Residue swaps in a nanobody designed against Actinomycetes glutaredoxin

The target is glutaredoxin from Actinomycetes: MPESAGTGRAVTLLVRERCHLCDVALAEVREVCGELGVPWSTEDVDADPEQRAEYGDRVPVILVDGVEHGYWKVEPDRLRAALTR

The starting nanobody, numbered sequentially like the target, is: EVQLVESGGGVVQPGGSLRLSCAASGFIFRYYDMHWVRQAPGKGPEWVSSILALEDYTLYADSVKGRFTISRDNSKNTLYLQMNSLRPEDTALYYCARTKISSSYYYPTLEDIDYSSQGTLVTVSS

Predicted complex (target, then binder):
């Protein structure tokens, strides 16, 4: 039987081509998530018209378990608090 | 559509060198950790090397450390593997691969791969 999934939390970072803020946010998400053992991924906001319409004006967007947590800049203490409950 | 297309395989004598390339398209390459995996005849897939998104941080299997060098050129959406001091046991089909989810672990598992190339054969023999 498969074992339980990891922490049960996940972070998605919505990004765009040629996005300096996205580069910074990715590095910060990797550090926080790596520290806490939380899986994370990126998604191209422009690959989905619905995502572009909803989030395209404030990329990068940080989603925790699919729910918007923040945008433009990662706030590490705030993200850590959201991921540790 | 995500595509990974590799090239550079061939036949080489022991002690020789080859450079593999992997052209990526259909995704924002710089934001993904990228990997090389090989499969020798009659064996299962074996992780070879990884390079992390946005960084020059690289990881190698013990069997290739010191002989192989992974690199990427994000401006060309291309991943590379420079293979030096090749040995007969390096004979394998080599794939480049992408993982969908970056995890807290140093080594990706093969289960994390969502796309891979078809593979290019490297044969090391006299």
């Amino acid at each position: 039987m498969p074992e339980s999934a990891g922490t049960g939390r996940a972070v998605t970072l919505l990004v765009r081509e040629r996005c300096h803020l996205c580069d910074v946010a990715l590095a910060e998400v990797r550090e926080v998530c790596g520290e806490l053992g939380v899986p994370w991924s990126t998604e191209d906001v422009d690959a989905d018209p619905e995502q572009r319409a909803e989030y395209g004006d404030r990329v990068p967007v940080i989603l925790v378990d699919g729910v918007e947590h923040g945008y433009w800049k990662v706030e590490p203490d705030r993200l850590r608090a959201a991921l540790t409950r | 559509e995500v595509q990974l297309v590799e090239s550079g395989g061939g036949v080489v004598q022991p002690g020789g060198s080859l450079r593999l390339s992997c052209a990526a398209s259909g995704f924002i390459f710089r934001y993904y950790d990228m990997h090389w995996v090989r499969q020798a005849p009659g064996k299962g897939p074996e992780w070879v090397s990884s390079i992390l998104a946005l960084e020059d941080y690289t990881l190698y299997a013990d069997s290739v450390k010191g002989r192989f060098t992974i690199s990427r050129d994000n401006s060309k959406n291309t991943l590379y593997l420079q293979m030096n001091s090749l040995r007969p046991e390096d004979t394998a089909l080599y794939y480049c691969a992408r993982t969908k989810i970056s995890s807290s672990y140093y080594y990706p598992t093969l289960e994390d791969i969502d796309y891979s190339s078809q593979g290019t054969l490297v044969t090391v023999s006299s």

All structures and binding effects described here come from computation rather than experiment.

Round 1 swaps Ala53 to Pro and Glu55 to Thr in the binder's second complementarity-determining region (CDR2), and predicted affinity falls sharply. Both original residues only graze target Arg30. The variant cannot be placed reliably, so the cause is unclear, and the starting design remains the parent sequence.

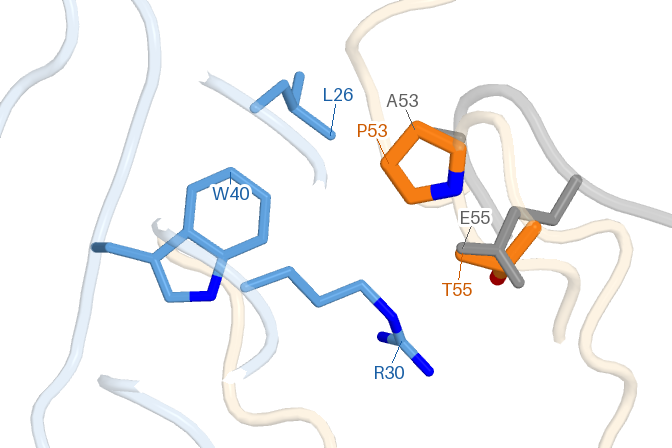
Ala53 to Pro and Glu55 to Thr near target Leu26, Arg30 and Trp40, with old side chains gray, new ones orange and target residues blue. Dashes in these pictures mark polar contacts in a single prediction; a bond that most other predictions lack is treated as absent in the text.

Round 2, Tyr31 to Leu in CDR1, is predicted to be strongly deleterious. The tyrosine rests against target Val15, Asp23, Leu26 and Thr42 and hydrogen-bonds to target Asp23 and the Cys19 backbone. Leucine has neither ring nor hydroxyl, which probably explains why no dependable binding mode emerges.

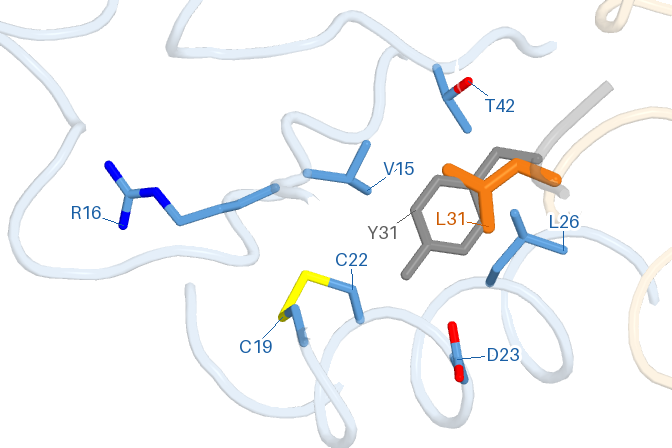
Tyr31 to Leu among target Val15, Cys19, Asp23 and Leu26.

In round 3, Leu52 to Ile in CDR2 and Ser103 to Asn in CDR3 lower predicted affinity. Isoleucine keeps the contact with target Arg30, position 103 shifts its faint contact from target Pro39 to Gly37, and binder Ser104 gains a hydrogen bond to the target Arg30 backbone. These changes do not explain the loss.

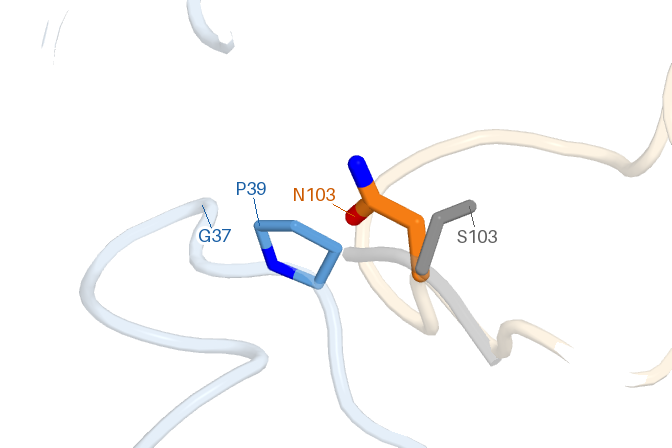
Ser103 to Asn beside target Gly37 and Pro39.

Round 4, Ser104 to Pro, is predicted to destabilize the complex. Serine skims target Cys33, Gly34 and Val38, whereas proline lies against target Gly37 and Pro39. Its rigid ring may constrain CDR3 at a cost that outweighs this packing.

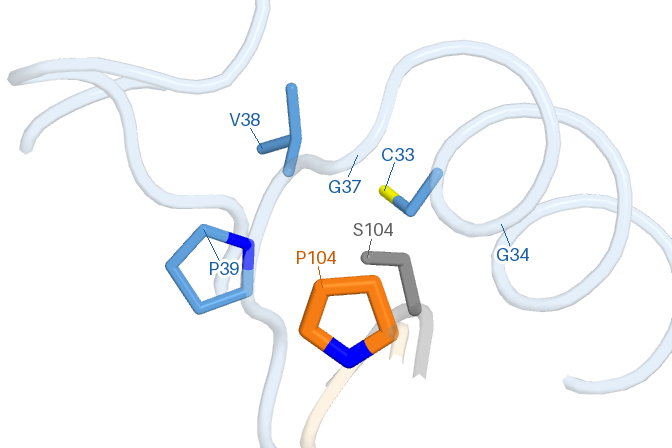
Ser104 to Pro near target Gly34, Gly37 and Pro39.

Round 5 changes binder Arg30 to Val in CDR1, and predicted affinity falls. The salt bridge to Asp23 on the target helix disappears, and the short, uncharged valine finds no lasting partner. New packing between binder Ala53 and target Leu26 apparently does not compensate.

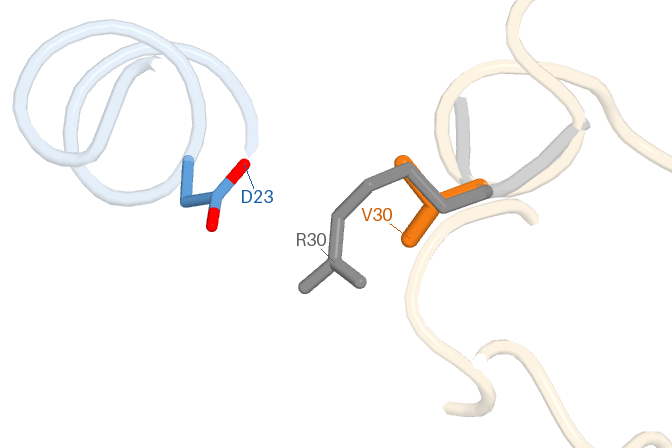
Binder Arg30 to Val opposite target Asp23.

Round 6, Ala53 to Lys, is predicted to destabilize the complex severely. Alanine sits just within reach of target Arg30, so a long, positive side chain could bring crowding and repulsion. The variant has no reliable placement to confirm this.

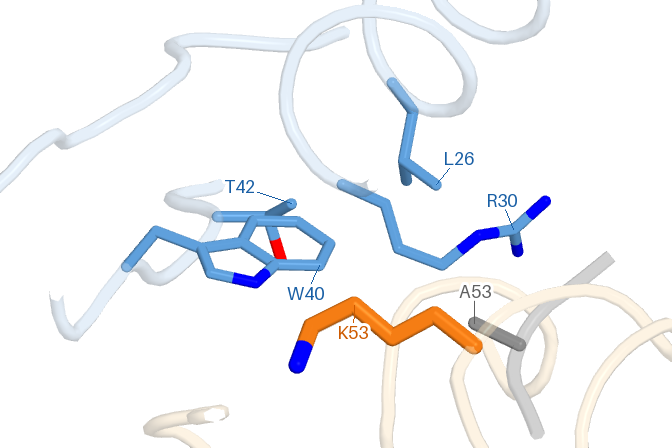
Ala53 to Lys near target Leu26, Arg30, Trp40 and Thr42.

Round 7 tests Ala53 to Pro alone, which is predicted to be deleterious. Proline adds packing with target Leu26 and a backbone hydrogen bond to target Arg30, so the contacts leave the decline unexplained. The loss is smaller than in round 1, suggesting that Glu55 to Thr contributes there.

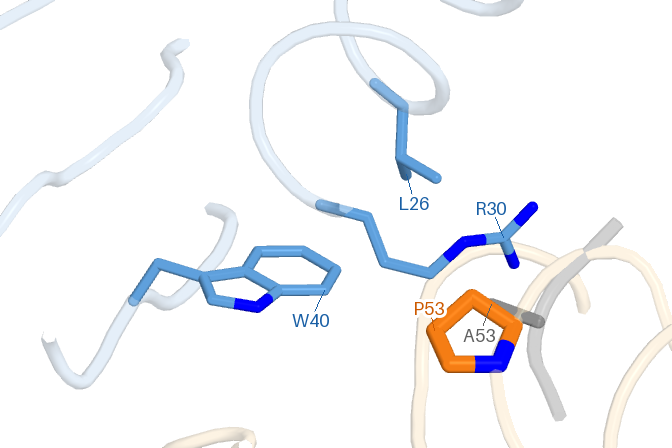
Ala53 to Pro beside target Leu26, Arg30 and Trp40.

In round 8, Ile101 to Tyr and Ser103 to Val in CDR3 raise predicted affinity. Position 101 moves from target Pro39 to target Met1, Pro2 and Ser41, while valine covers the Pro39 that serine only brushed. Broader nonpolar packing is a plausible reason, although neither swap is tested alone. Both enter the parent sequence.

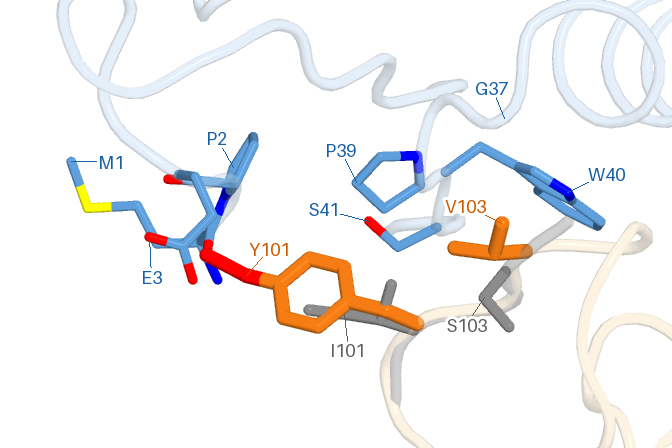
Ile101 to Tyr and Ser103 to Val with target Met1, Pro2, Pro39 and Ser41.

Round 9, Glu55 to Ser, is predicted to be deleterious. In the new parent sequence, the glutamate forms a salt bridge with target Arg30, which the short, neutral serine cannot replace. That loss may outweigh a new hydrogen bond from binder Tyr31 to the target Arg16 backbone.

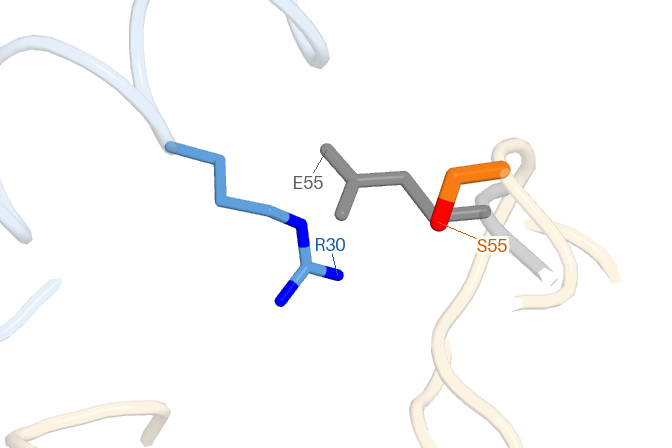
Glu55 to Ser opposite target Arg30.

Round 10 combines Ser102 to Asp with Ser104 to Gly, and predicted affinity drops steeply. Aspartate retains the packing and backbone-to-backbone hydrogen bond with target Trp40 and even adds a salt bridge to target Arg30. Position 104 trades a glancing contact with target Gly34 for one with Trp40. The contacts offer no clear cause, though burying a charge or loosening the loop could be costly.

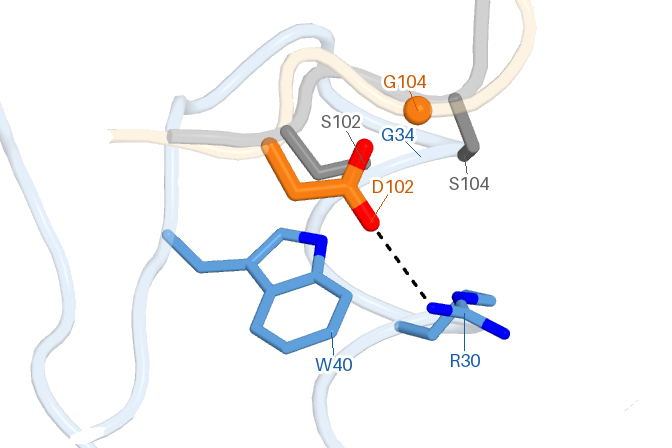
Ser102 to Asp and Ser104 to Gly near target Arg30, Gly34 and Trp40.

Round 11, binder Arg30 to Phe with Ser104 to Thr, is predicted to be strongly deleterious. The variant has no well-defined position on the target. Phenylalanine cannot form the salt bridge to target Asp23, a likely factor, but the threonine's share is unknown.

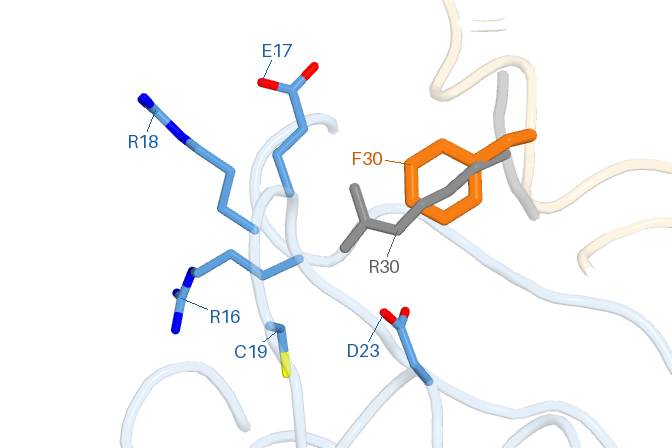
Binder Arg30 to Phe near target Arg18, Cys19 and Asp23.

In round 12, binder Arg30 to Tyr and Tyr105 to Phe are predicted to destabilize the complex. A hydrogen bond to the target Arg18 backbone replaces the salt bridge, and position 105 loses its packing with target Gly34. Binder Ile28 also leaves target Arg16, while binder Tyr31 switches a hydrogen bond from the backbone of target Cys19 to that of Arg16, suggesting that CDR1 sits differently.

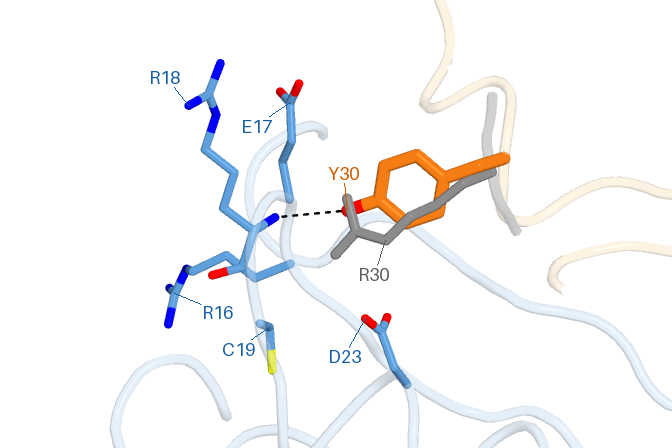
Binder Arg30 to Tyr near target Arg16, Arg18 and Asp23.

Round 13, Val103 to Asn with Tyr105 to Lys, is predicted to be neutral. Asparagine gives up target Pro39 and only grazes Gly37, while position 105 moves from target Gly34 to Glu35, packing against it and hydrogen-bonding to its backbone. Binder Glu55 loses its salt bridge. Gains and losses may cancel, and the parent sequence is unchanged.

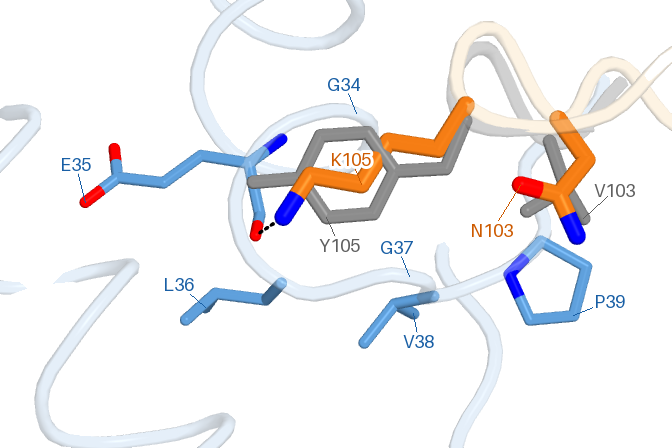
Val103 to Asn and Tyr105 to Lys along target Gly34, Glu35, Gly37 and Pro39.

Round 14, Tyr32 to His in CDR1, is predicted to be beneficial. Either side chain makes only marginal contact with target Thr42, but the neighboring binder Tyr31 gains a backbone hydrogen bond to that strand residue. The smaller ring may let the loop settle closer. His32 joins the parent sequence.

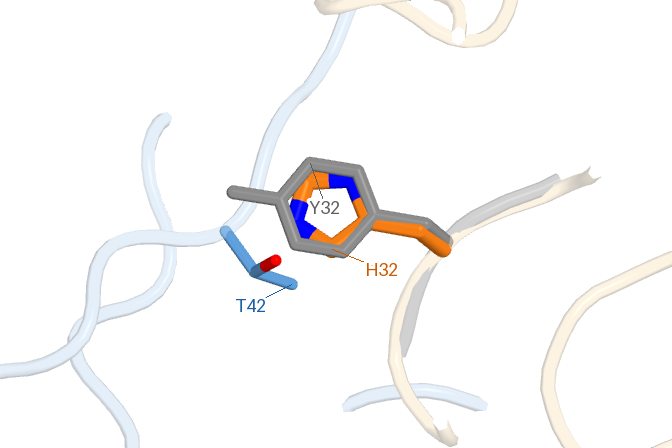
Tyr32 to His beside target Thr42.

Round 15 swaps Tyr31 to Asn and Tyr101 to Asp, and predicted affinity falls greatly. In the parent sequence, Tyr31 spans target helix and strand residues, and Tyr101 covers target Pro2, Pro39 and Ser41. Small polar groups probably cannot replace this aromatic packing, and no trustworthy arrangement is obtained.

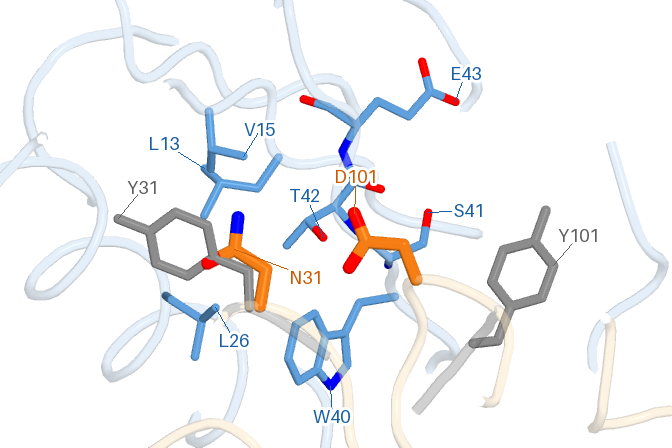
Tyr31 to Asn and Tyr101 to Asp, overlaid on the parent's pose, near target Val15, Leu26, Ser41 and Thr42.

Round 16, Ile28 to Thr in CDR1 with Val103 to His, is predicted to destabilize the complex markedly. Threonine keeps target Glu17 and Asp44 but loses Arg16, histidine still meets target Pro39, and binder His32 gains a hydrogen bond to target Thr42. Both swaps add polarity at packing sites, but the contacts hardly explain so large an effect.

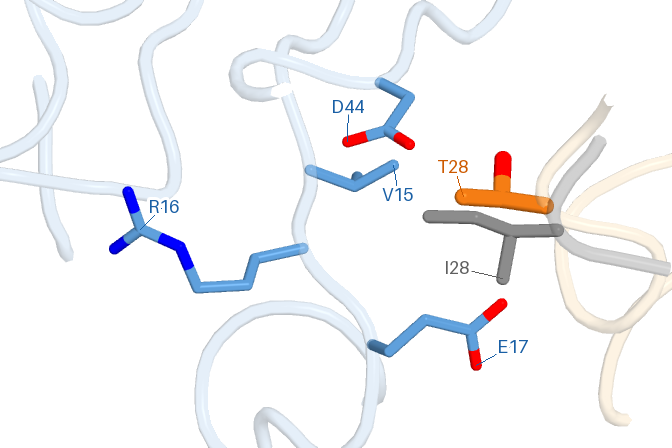
Ile28 to Thr among target Val15, Arg16, Glu17 and Asp44.

In round 17, Ile28 to Lys and Leu54 to Trp are predicted to be highly deleterious. Lysine would put a positive charge near target Arg16, and tryptophan may be too bulky where leucine fits against target Asp23 and Leu26. The variant's placement is uncertain, and the two effects cannot be separated.

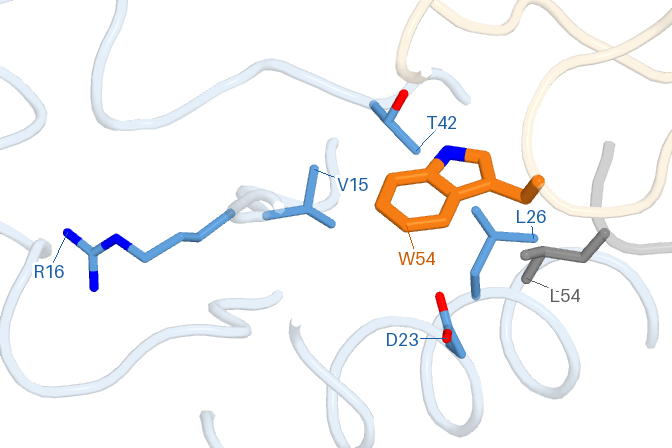
Leu54 to Trp near target Val15, Asp23 and Leu26.

Round 18 pairs Tyr31 to Leu with Tyr101 to Pro, and predicted affinity falls sharply. Both aromatic contacts are removed, and no reliable complex results. The leucine swap alone causes a large loss in round 2, so the proline's role is unresolved.

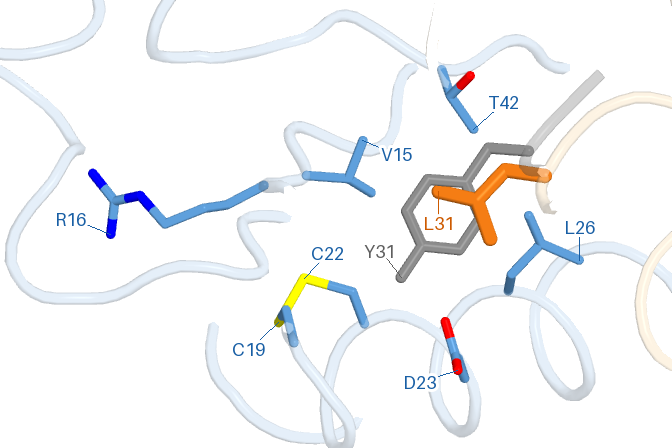
Tyr31 to Leu near target Cys19, Cys22, Asp23 and Thr42.

Round 19, Asp56 to Gly in CDR2 with Tyr107 to Glu in CDR3, is predicted to stabilize the complex. Neither position contacts the target consistently before or after, and binder Asp33 and Glu55 lose their salt bridges to target Arg30. The contacts do not account for the gain, which may reflect altered loop conformations. Both swaps are kept.

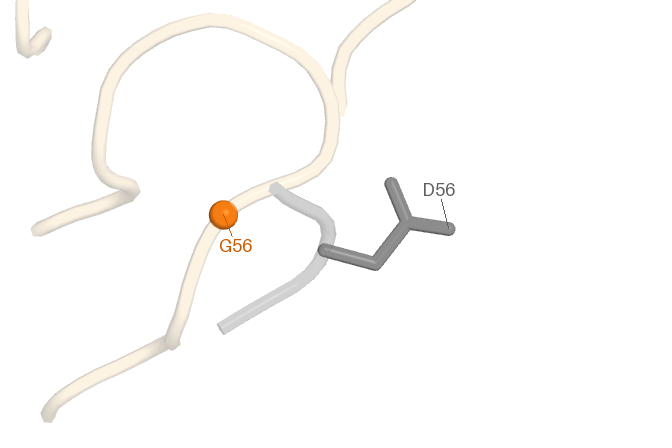
Asp56 to Gly, with no target residue close enough to draw.

The best design comes from round 19 and carries His32, Gly56, Tyr101, Val103 and Glu107. Its predicted affinity is far above that of the starting design, and its interface is modelled with confidence. Its sequence is: EVQLVESGGGVVQPGGSLRLSCAASGFIFRYHDMHWVRQAPGKGPEWVSSILALEGYTLYADSVKGRFTISRDNSKNTLYLQMNSLRPEDTALYYCARTKYSVSYYEPTLEDIDYSSQGTLVTVSS

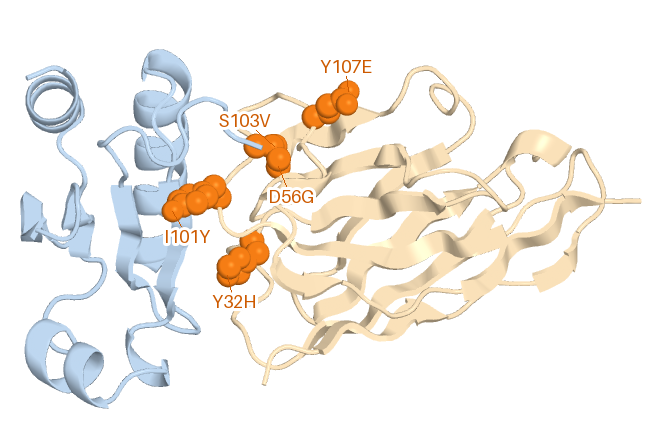
The final complex, with the target pale blue, the binder pale orange and side chains that differ from the start as orange spheres.

The predictions favor a binder anchored by Tyr31, whose ring packs between the target's helix and strands while the residue hydrogen-bonds to target Cys19, Asp23 and Thr42. Around it, they favor arginine at binder position 30 to pair with target Asp23, aliphatic Ile28 against target Val15 to Glu17 and Asp44, and compact nonpolar Ala53 and Leu54 against target Leu26. Histidine is preferred to tyrosine at binder position 32. In CDR3, binder Ser102 pairs its backbone with target Trp40, and aromatic Tyr101, introduced together with Val103, covers target Pro2 and Pro39 to Ser41. Binder Asp112 adds a hydrogen bond to the target Met1 backbone.

The predictions disfavor replacing binder Tyr31 or Arg30, placing proline at 53 or 104, placing lysine at 53, and shortening Glu55 to serine. Polar residues at 28, tryptophan at 54 and aspartate at 102 are also suspect, though seen only in paired swaps. Salt bridges to target Arg30 are an unreliable guide, since predicted affinity can fall when one is added and rise when they are lost.